The target is an ACT domain-containing protein from Planctomycetota.

Target sequence: MSHFLFDKQLSVVLENLPGTLAEVCSSLADAGVNIIALSIADMCDTGELRVVVSNWKRAKAILEERGYDVLESEVIVAEMMNEPGALADIAQRLAKNRVNVEYVYCSASTREGTRQGEVMAVIKVSDTARALDVLNK

Starting binder sequence: DEDRLRVEELARAYGDRRLRRLFKFIVELGEQQASRGRLRRLLRRVEKLPLPPRFREAVIEYLRRLIRRR

Co-folded model of the target and the binder:
């Protein structure tokens, strides 16, 4: 059974240089912030690092203190069984209701740790409140 | 708003998803920033990026106008 939650994603710009991801991840680890899921998207010799974390307010404060410009975005967190068709069903329901999906990325565990056979997807959409309403019907 | 559309049109004309993604990030970040100081720092970062000149100039003008409205 799938669960759909409202959550915050943080994004920062990384230079495409060795060690930049490690620096961000180490900063969060030193602050006791767990990274639940991440993705990097290419942006012209830079990357947008996208993260969902255990404590986004603390993560944002730490990264801003370190000099990063941090973007908050609304996302849907979908926790679902790791079976064929699970993500396809979600994508089809959003498409049927004309909700545009900007991107998706996954984690092998959920926010509350690993339940047997479950995975998590982070879904960025154009209208988060509407998408959540669609998915919860 | 006119400035946003101009940058979006340029990004499409170059046919480069990376430019569109970068501009979207800049717009969203700029809308969340309350301070002119943080916006000026962002502007300086854009000036140093290896972007097509027309695109860079359009993004800088968008940011300058955003700063003035703060």
């Amino acid at each position: 059974m799938s669960h759909f939650l409202f959550d915050k994603q943080l994004s920062v710009v990384l230079e495409n240089l060795p060690g930049t991801l490690a620096e961000v991840c180490s900063s969060l680890a030193d602050a006791g912030v767990n990274i639940i899921a991440l993705s990097i998207a290419d942006m012209c010799d830079t990357g947008e690092l996208r993260v969902v974390v255990s404590n986004w307010k603390r993560a944002k404060a730490i990264l801003e203190e370190r000099g990063y410009d941090v973007l908050e975005s609304e996302v849907i967190v979908a926790e679902m069984m790791n079976e064929p068709g699970a993500l396809a069903d979600i994508a089809q329901r959003l498409a049927k209701n004309r909700v545009n999906v900007e991107y998706v990325y996954c984690s092998a565990s959920t926010r509350e740790g690993t339940r047997q056979g479950e995975v998590m997807a982070v879904i960025k959409v154009s209208d988060t409140a509407r998408a959540l309403d669609v998915l919860n019907k | 708003d006119e400035d946003r559309l101009r940058v979006e049109e340029l990004a499409r004309a170059y046919g480069d998803r990376r430019l569109r993604r970068l501009f979207k990030f800049i717009v969203e970040l700029g809308e969340q920033q309350a301070s002119r100081g943080r916006l000026r720092r962002l502007l300086r970062r854009v000036e140093k990026l290896p972007l097509p000149p027309r695109f860079r100039e359009a993004v800088i003008e968008y940011l300058r106008r955003l700063i003035r409205r703060r």

Every structure and outcome here is a computed prediction, and none has been measured in the lab.

## Round 1

F25Y+L49H is evaluated for its effect on binding, and the prediction is strongly unfavorable. In the starting binder, Phe25 of helix 2 lies against the target's Ser11, Val13, Glu48 and Leu71, while the loop residue Leu49 only grazes target Thr46. The variant cannot be placed reliably on the target. Tyrosine's hydroxyl may be awkward to bury on this partly nonpolar strand surface, though the histidine could also be responsible. The starting design stays.

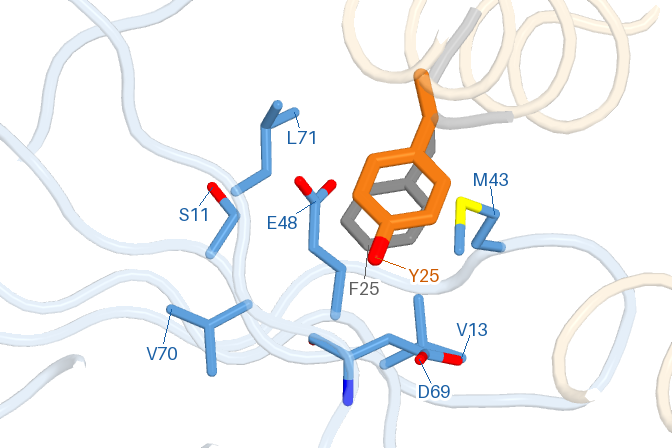
Close-up of F25Y near target Ser11, Val13, Glu48 and Leu71, with the old side chain gray, the new one orange and target residues blue. The close-ups each come from a single predicted structure, whose polar contacts are dashed; some don't hold up in repeat predictions, and the text doesn't count them.

## Round 2

The R21V+A34L+R45I variant is predicted to bind more weakly than the starting design. Binder Arg21, in helix 2, rests on target Ala41 and Met43 and hydrogen-bonds to the Asp42 backbone, although it sits near the like-charged target Arg50. Binder Arg45, in helix 3, bonds to the target's Gly67 backbone and pairs with Asp69; the binder's loop residue Ala34 has no lasting contact. Valine and isoleucine cannot supply those polar bonds, but with no dependable pose the cause is open. Nothing is kept.

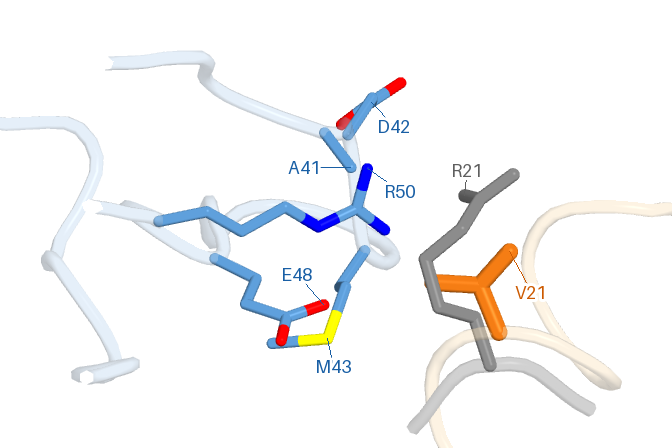
R21V with target Ala41, Asp42, Met43 and Arg50.

## Round 3

The predicted binding verdict for R21V+A34L is that it worsens relative to the start. Binder Arg45 is intact this time, yet the complex is again uncertain, so the previous loss did not require R45I. The contacts cannot show whether shortening position 21, enlarging position 34 or the combination is at fault. The pair is dropped.

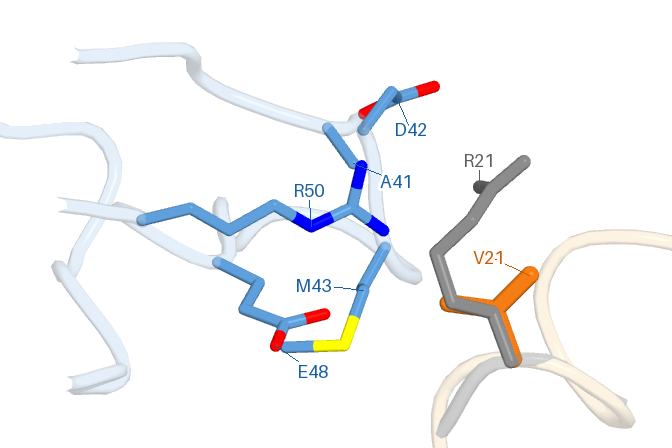
R21V beside target Asp42, Met43, Glu48 and Arg50.

## Round 4

After R21V+L29A+R38A, the binder is predicted to hold the target about as tightly as the starting design does. Binder Val21 keeps contact with target Met43, giving up the backbone bond to Asp42 but also the repulsion from Arg50. In helix 2, Leu29 touches target Asp69 and Leu71, whereas Ala29 reaches only Leu71. In helix 3, Ala38 loses the arginine's salt bridge to target Glu64. Binder Phe25 picks up target Met43 while a few other contacts fade. These three long side chains appear dispensable together, but the starting design remains in place.

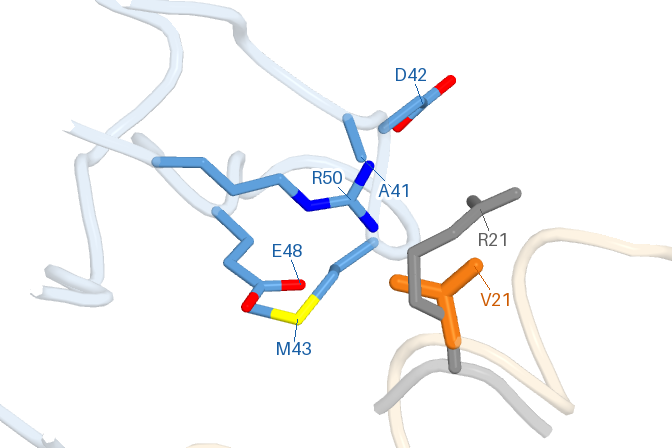
R21V and the target's Ala41, Asp42, Met43 and Arg50.

## Round 5

For L29A+P50T, the computed effect on binding is favorable. The binder's loop residue Pro50 merely rests against target Asp45, whereas Thr50 hydrogen-bonds to it through both backbone and side chain. Threonine offers an amide NH and a hydroxyl, both absent from proline and both suited to an aspartate. Ala29 only brushes target Leu71, while binder Phe25 shifts from target Glu48 toward Asp69 and binder Arg38 bonds to the target's Val70 backbone. The new loop bonds are a plausible source of the gain, though neither mutation is tested alone. Both carry forward in the best design so far.

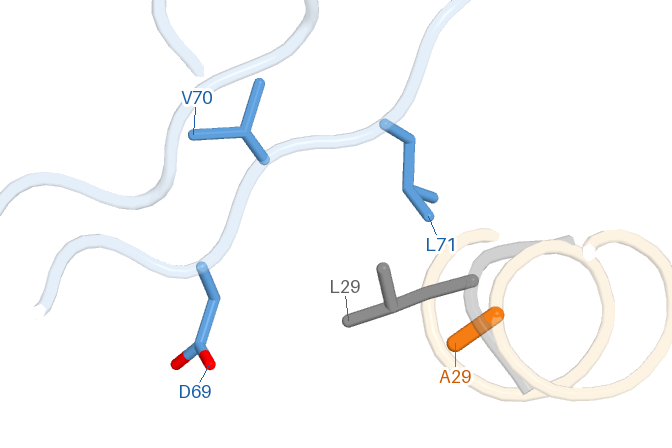
L29A with target Asp69, Val70 and Leu71.

## Round 6

The interaction made by Q32H+R41L+T50E is predicted to be far weaker than that of the best design so far. Binder Gln32, in helix 2, lies on target Leu71 and Glu72 and hydrogen-bonds to the Glu72 backbone. Binder Arg41, in helix 3, forms a salt bridge with target Asp69, which leucine cannot do, and Glu50 would bring a negative charge to target Asp45. No trustworthy pose emerges to separate these effects, and the mutations are discarded.

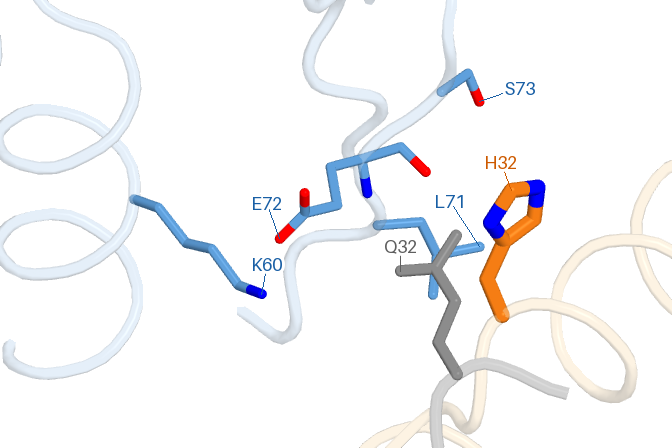
Q32H near target Lys60, Leu71, Glu72 and Ser73.

## Round 7

On L19F+E28V+R45E, the predicted verdict is much worse binding. The binder's helix 2 residues Leu19 and Glu28 only skim target Cys44 and Leu71, respectively. Binder Arg45 does more, leaning on target Val13 and pairing with Asp69. Reversing its charge beside that acid is the likeliest problem, although the variant has no reliable placement to confirm it. The round 5 design stays.

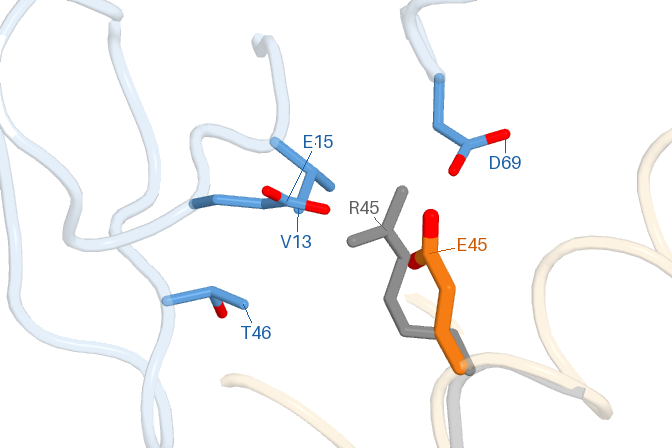
R45E laid onto the earlier design's pose, with target Val13, Glu15, Thr46 and Asp69.

## Round 8

With L19V+R45I, the binder is expected to hold on more loosely than the best design so far. Binder Val19 sits more fully against target Cys44 than the leucine does. Ile45, however, loses the salt bridge to target Asp69 and makes only glancing contact with Val13, Glu15 and Thr46. Binder Thr50 also loses a hydrogen bond to target Asp45. Extra contacts from binder Phe25 and Arg41 apparently fail to make up for these polar losses, and neither mutation is kept.

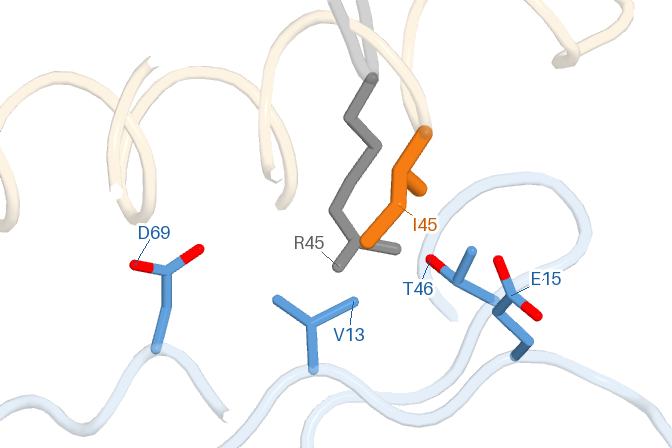
R45I among target Val13, Glu15, Thr46 and Asp69.

## Round 9

Q32D+L49G is assessed next, and its predicted effect on binding is unfavorable. Binder Asp32 loses glutamine's bond to the target's Glu72 backbone and hardly reaches Lys60, Leu71 or Glu72. Aspartate is shorter, lacks the amide donor and brings its charge near a glutamate. Binder Leu49, which in the best design so far rests on target Asp45, becomes a glycine that scarcely touches it. Either loss could explain the result, and the pair is set aside.

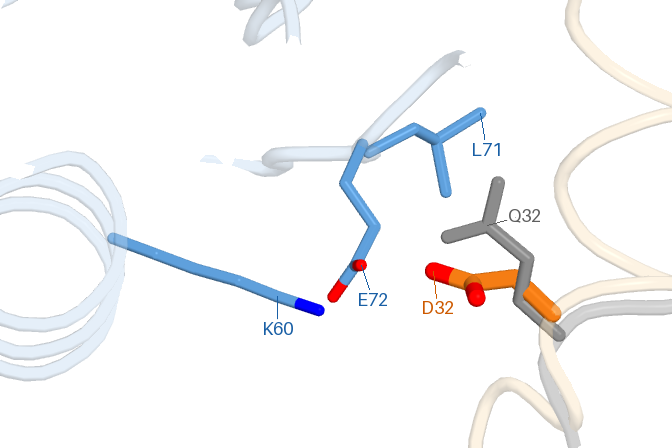
Q32D with target Lys60, Leu71 and Glu72.

## Round 10

The R18F+Q32K+R38H variant is predicted to lose a great deal of binding strength against the best design so far. Binder Arg18, in helix 2, runs along target Asp42, Met43 and Cys44 and forms a salt bridge with Asp42, which phenylalanine cannot preserve. The other mutations replace the binder's links from Gln32 to the target's Glu72 backbone and from Arg38 to Glu64 and the Val70 backbone. The resulting pose is too uncertain to apportion the loss, and nothing carries forward.

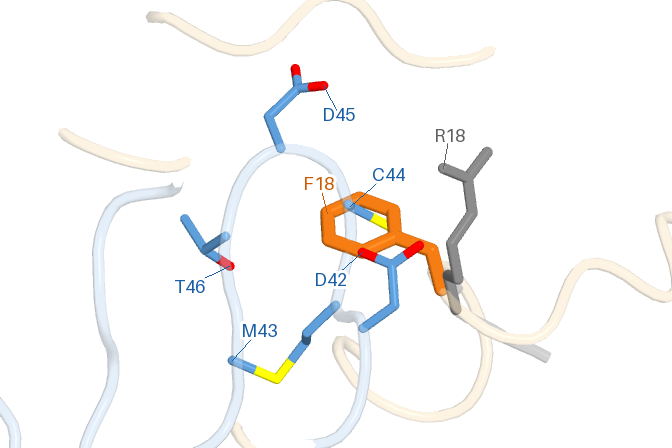
R18F laid onto the earlier design's pose, with target Asp42, Met43 and Cys44.

## Round 11

The computed verdict on E28D+L42F is weaker binding. Locally little seems amiss: binder Asp28 sits more firmly on target Leu71, and Phe42 in helix 3 touches target Asp69 just as Leu42 does. Elsewhere, binder Phe25 trades target Asp69 for Val12 and Glu48, and binder Lys24 loses its salt bridge to target Glu102. A small shift of helix 2 may be the cost, but it cannot be pinned on either mutation. Both are dropped.

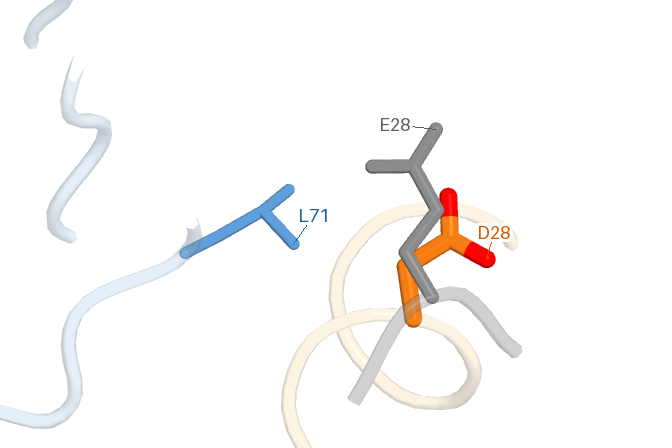
E28D beside target Leu71.

## Round 12

After L42N+R45I, the modelled grip on the target is far looser than in the best design so far, with no credible pose. Binder Leu42 and Arg45 both meet target Asp69 beforehand. Isoleucine removes the charge pairing, as in round 8, and asparagine, which favors helices less than leucine, may also unsettle helix 3. The round 5 design stays.

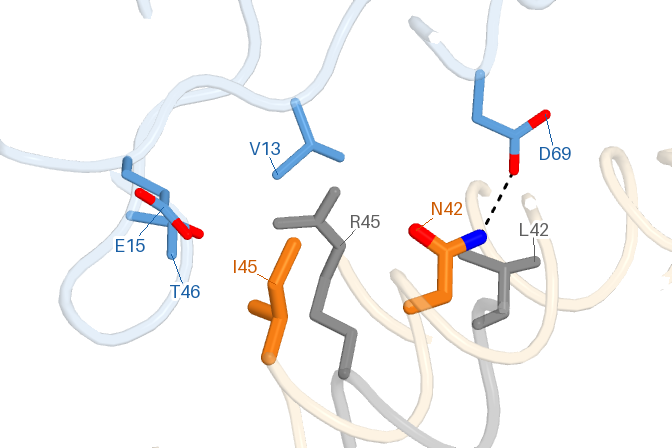
R45I and L42N with target Val13, Glu15, Thr46 and Asp69.

## Round 13

For A34L+R38A+L51M, the predicted effect on binding is strongly favorable. Binder Leu34 reaches target Leu71, adding a nonpolar contact that alanine does not make. Ala38 gives up the bonds to target Glu64 and Val70 and settles against Asp69, while the loop residue Met51 lets go of target Cys44. Binder Phe25 leaves target Asp69 for Val12 and Glu48, and binder Arg45 switches its salt bridge from target Asp69 to Glu15.

Closer packing around target Leu71 may drive the gain. However, A34L also appears in the losing variants of rounds 2 and 3, so any benefit seems to depend on the surrounding sequence. All three mutations join the best design so far.

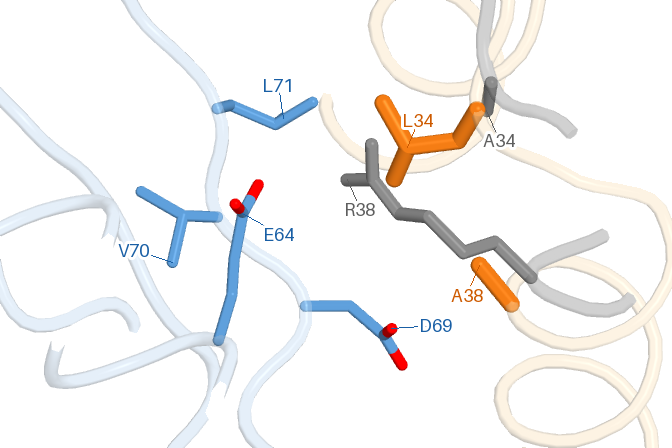
R38A and A34L with target Glu64, Asp69, Val70 and Leu71.

## Round 14

The interaction made by R21K+F25Q is predicted to fall far short of the best design so far. Binder Phe25 now spans target Ser11, Val12, Val13, Met43, Glu48 and Leu71, and polar glutamine is a poor substitute for such a broad ring. Lys21 keeps the positive charge near target Arg50 and may not reproduce arginine's bond to the Asp42 backbone. Losing the ring is the likelier cause, though no firm pose is available to check. Neither mutation is kept.

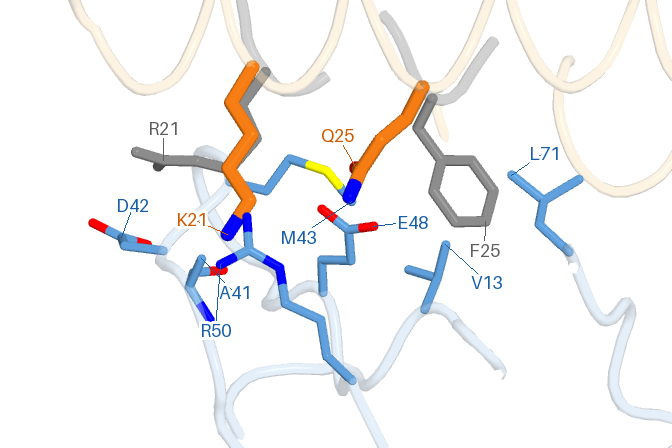
F25Q and R21K laid onto the earlier design's pose, with target Val13, Asp42, Met43, Arg50 and Leu71.

## Round 15

The verdict for R45Y+T50W is that predicted binding worsens. Binder Tyr45 still lies on target Val13 and touches Glu15, but the salt bridge is gone. Trp50 only grazes target Cys44 and Asp45, losing threonine's hydrogen bonds to Asp45. Aromatic bulk seems a poor exchange for polar partners to these acidic loop residues. The round 13 design stays.

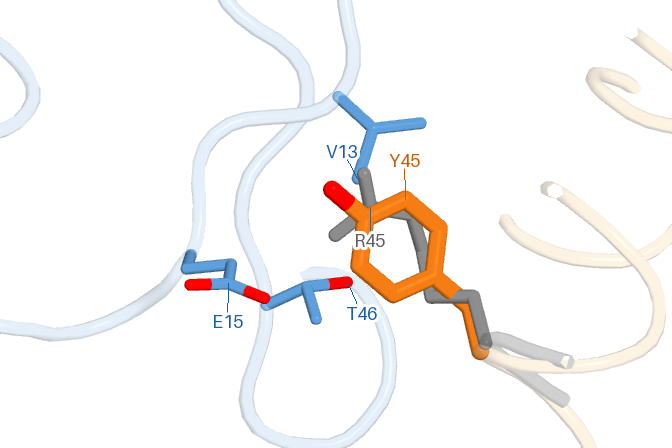
R45Y with target Val13, Glu15 and Thr46.

## Round 16

With R18F+R21K, the binder is predicted to hold the target far more loosely than the best design so far. Both binder arginines engage target Asp42, Arg18 through a salt bridge and Arg21 through a backbone hydrogen bond. Disturbing both may release this end of helix 2, but the variant's placement is too doubtful to tell. Each mutation has now appeared in two heavy losses, never alone, and neither is kept.

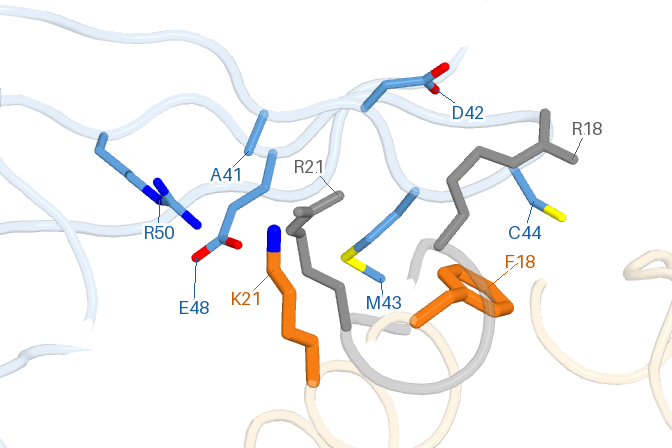
R21K and R18F with target Asp42, Met43, Cys44 and Arg50.

## Round 17

R21V+E28Q receives a favorable prediction for binding. Binder Glu28 only brushes target Leu71, whereas Gln28 hydrogen-bonds to Ser73. The neutral amide can donate a bond and may suit this acid-rich surface better. Val21 keeps contact with target Met43, surrendering Ala41 and Asp42 but removing the charge near Arg50. Since R21V also occurs in losing and neutral variants, it cannot be credited by itself. Both mutations are kept.

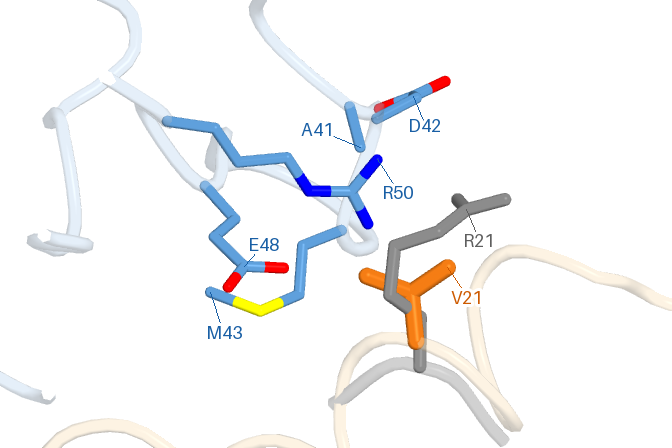
R21V near target Ala41, Asp42, Met43 and Arg50.

## The design and the target's preferences

The best design overall comes from round 17 and carries R21V+E28Q+L29A+A34L+R38A+P50T+L51M. It is predicted to bind far better than the start, with a confidently modelled interface.

Final binder sequence: DEDRLRVEELARAYGDRRLRVLFKFIVQAGEQQLSRGALRRLLRRVEKLTMPPRFREAVIEYLRRLIRRR

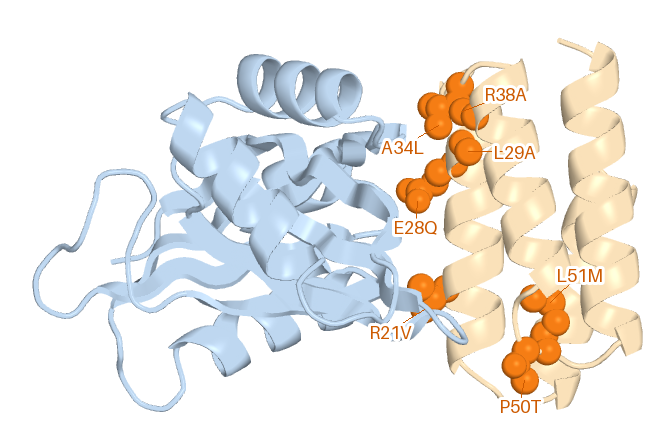
The whole final complex, with the target pale blue, the binder pale orange and side chains that differ from the start as orange spheres.

The predictions favor a nonpolar center on the target's strands. Binder Phe25 covers the patch around target Val13, Met43 and Leu71, supported by Val21 and Leu22 on target Met43 and Leu34 on target Leu71. Alanine is enough at binder positions 29 and 38.

Around that center, they favor partners for the target's acids: binder Lys24 for Glu102, Arg41 for Asp69 and Arg45 for Glu15. Neutral hydrogen-bonding side chains suit the other polar sites, with binder Gln28 at target Ser73, Gln32 at the Glu72 backbone and Thr50 at Asp45. Binder Arg18 and Leu49 flank the target's Asp42 to Asp45 stretch, although Arg18 no longer shows its salt bridge in the final model.

The predictions disfavor adding polarity at binder position 25, placing acids at 32, 45 or 50, replacing Arg45 with an uncharged residue, and putting bulky aromatics at 18 or 50. Every mutation was tried alongside others, so these preferences are inferred from combinations.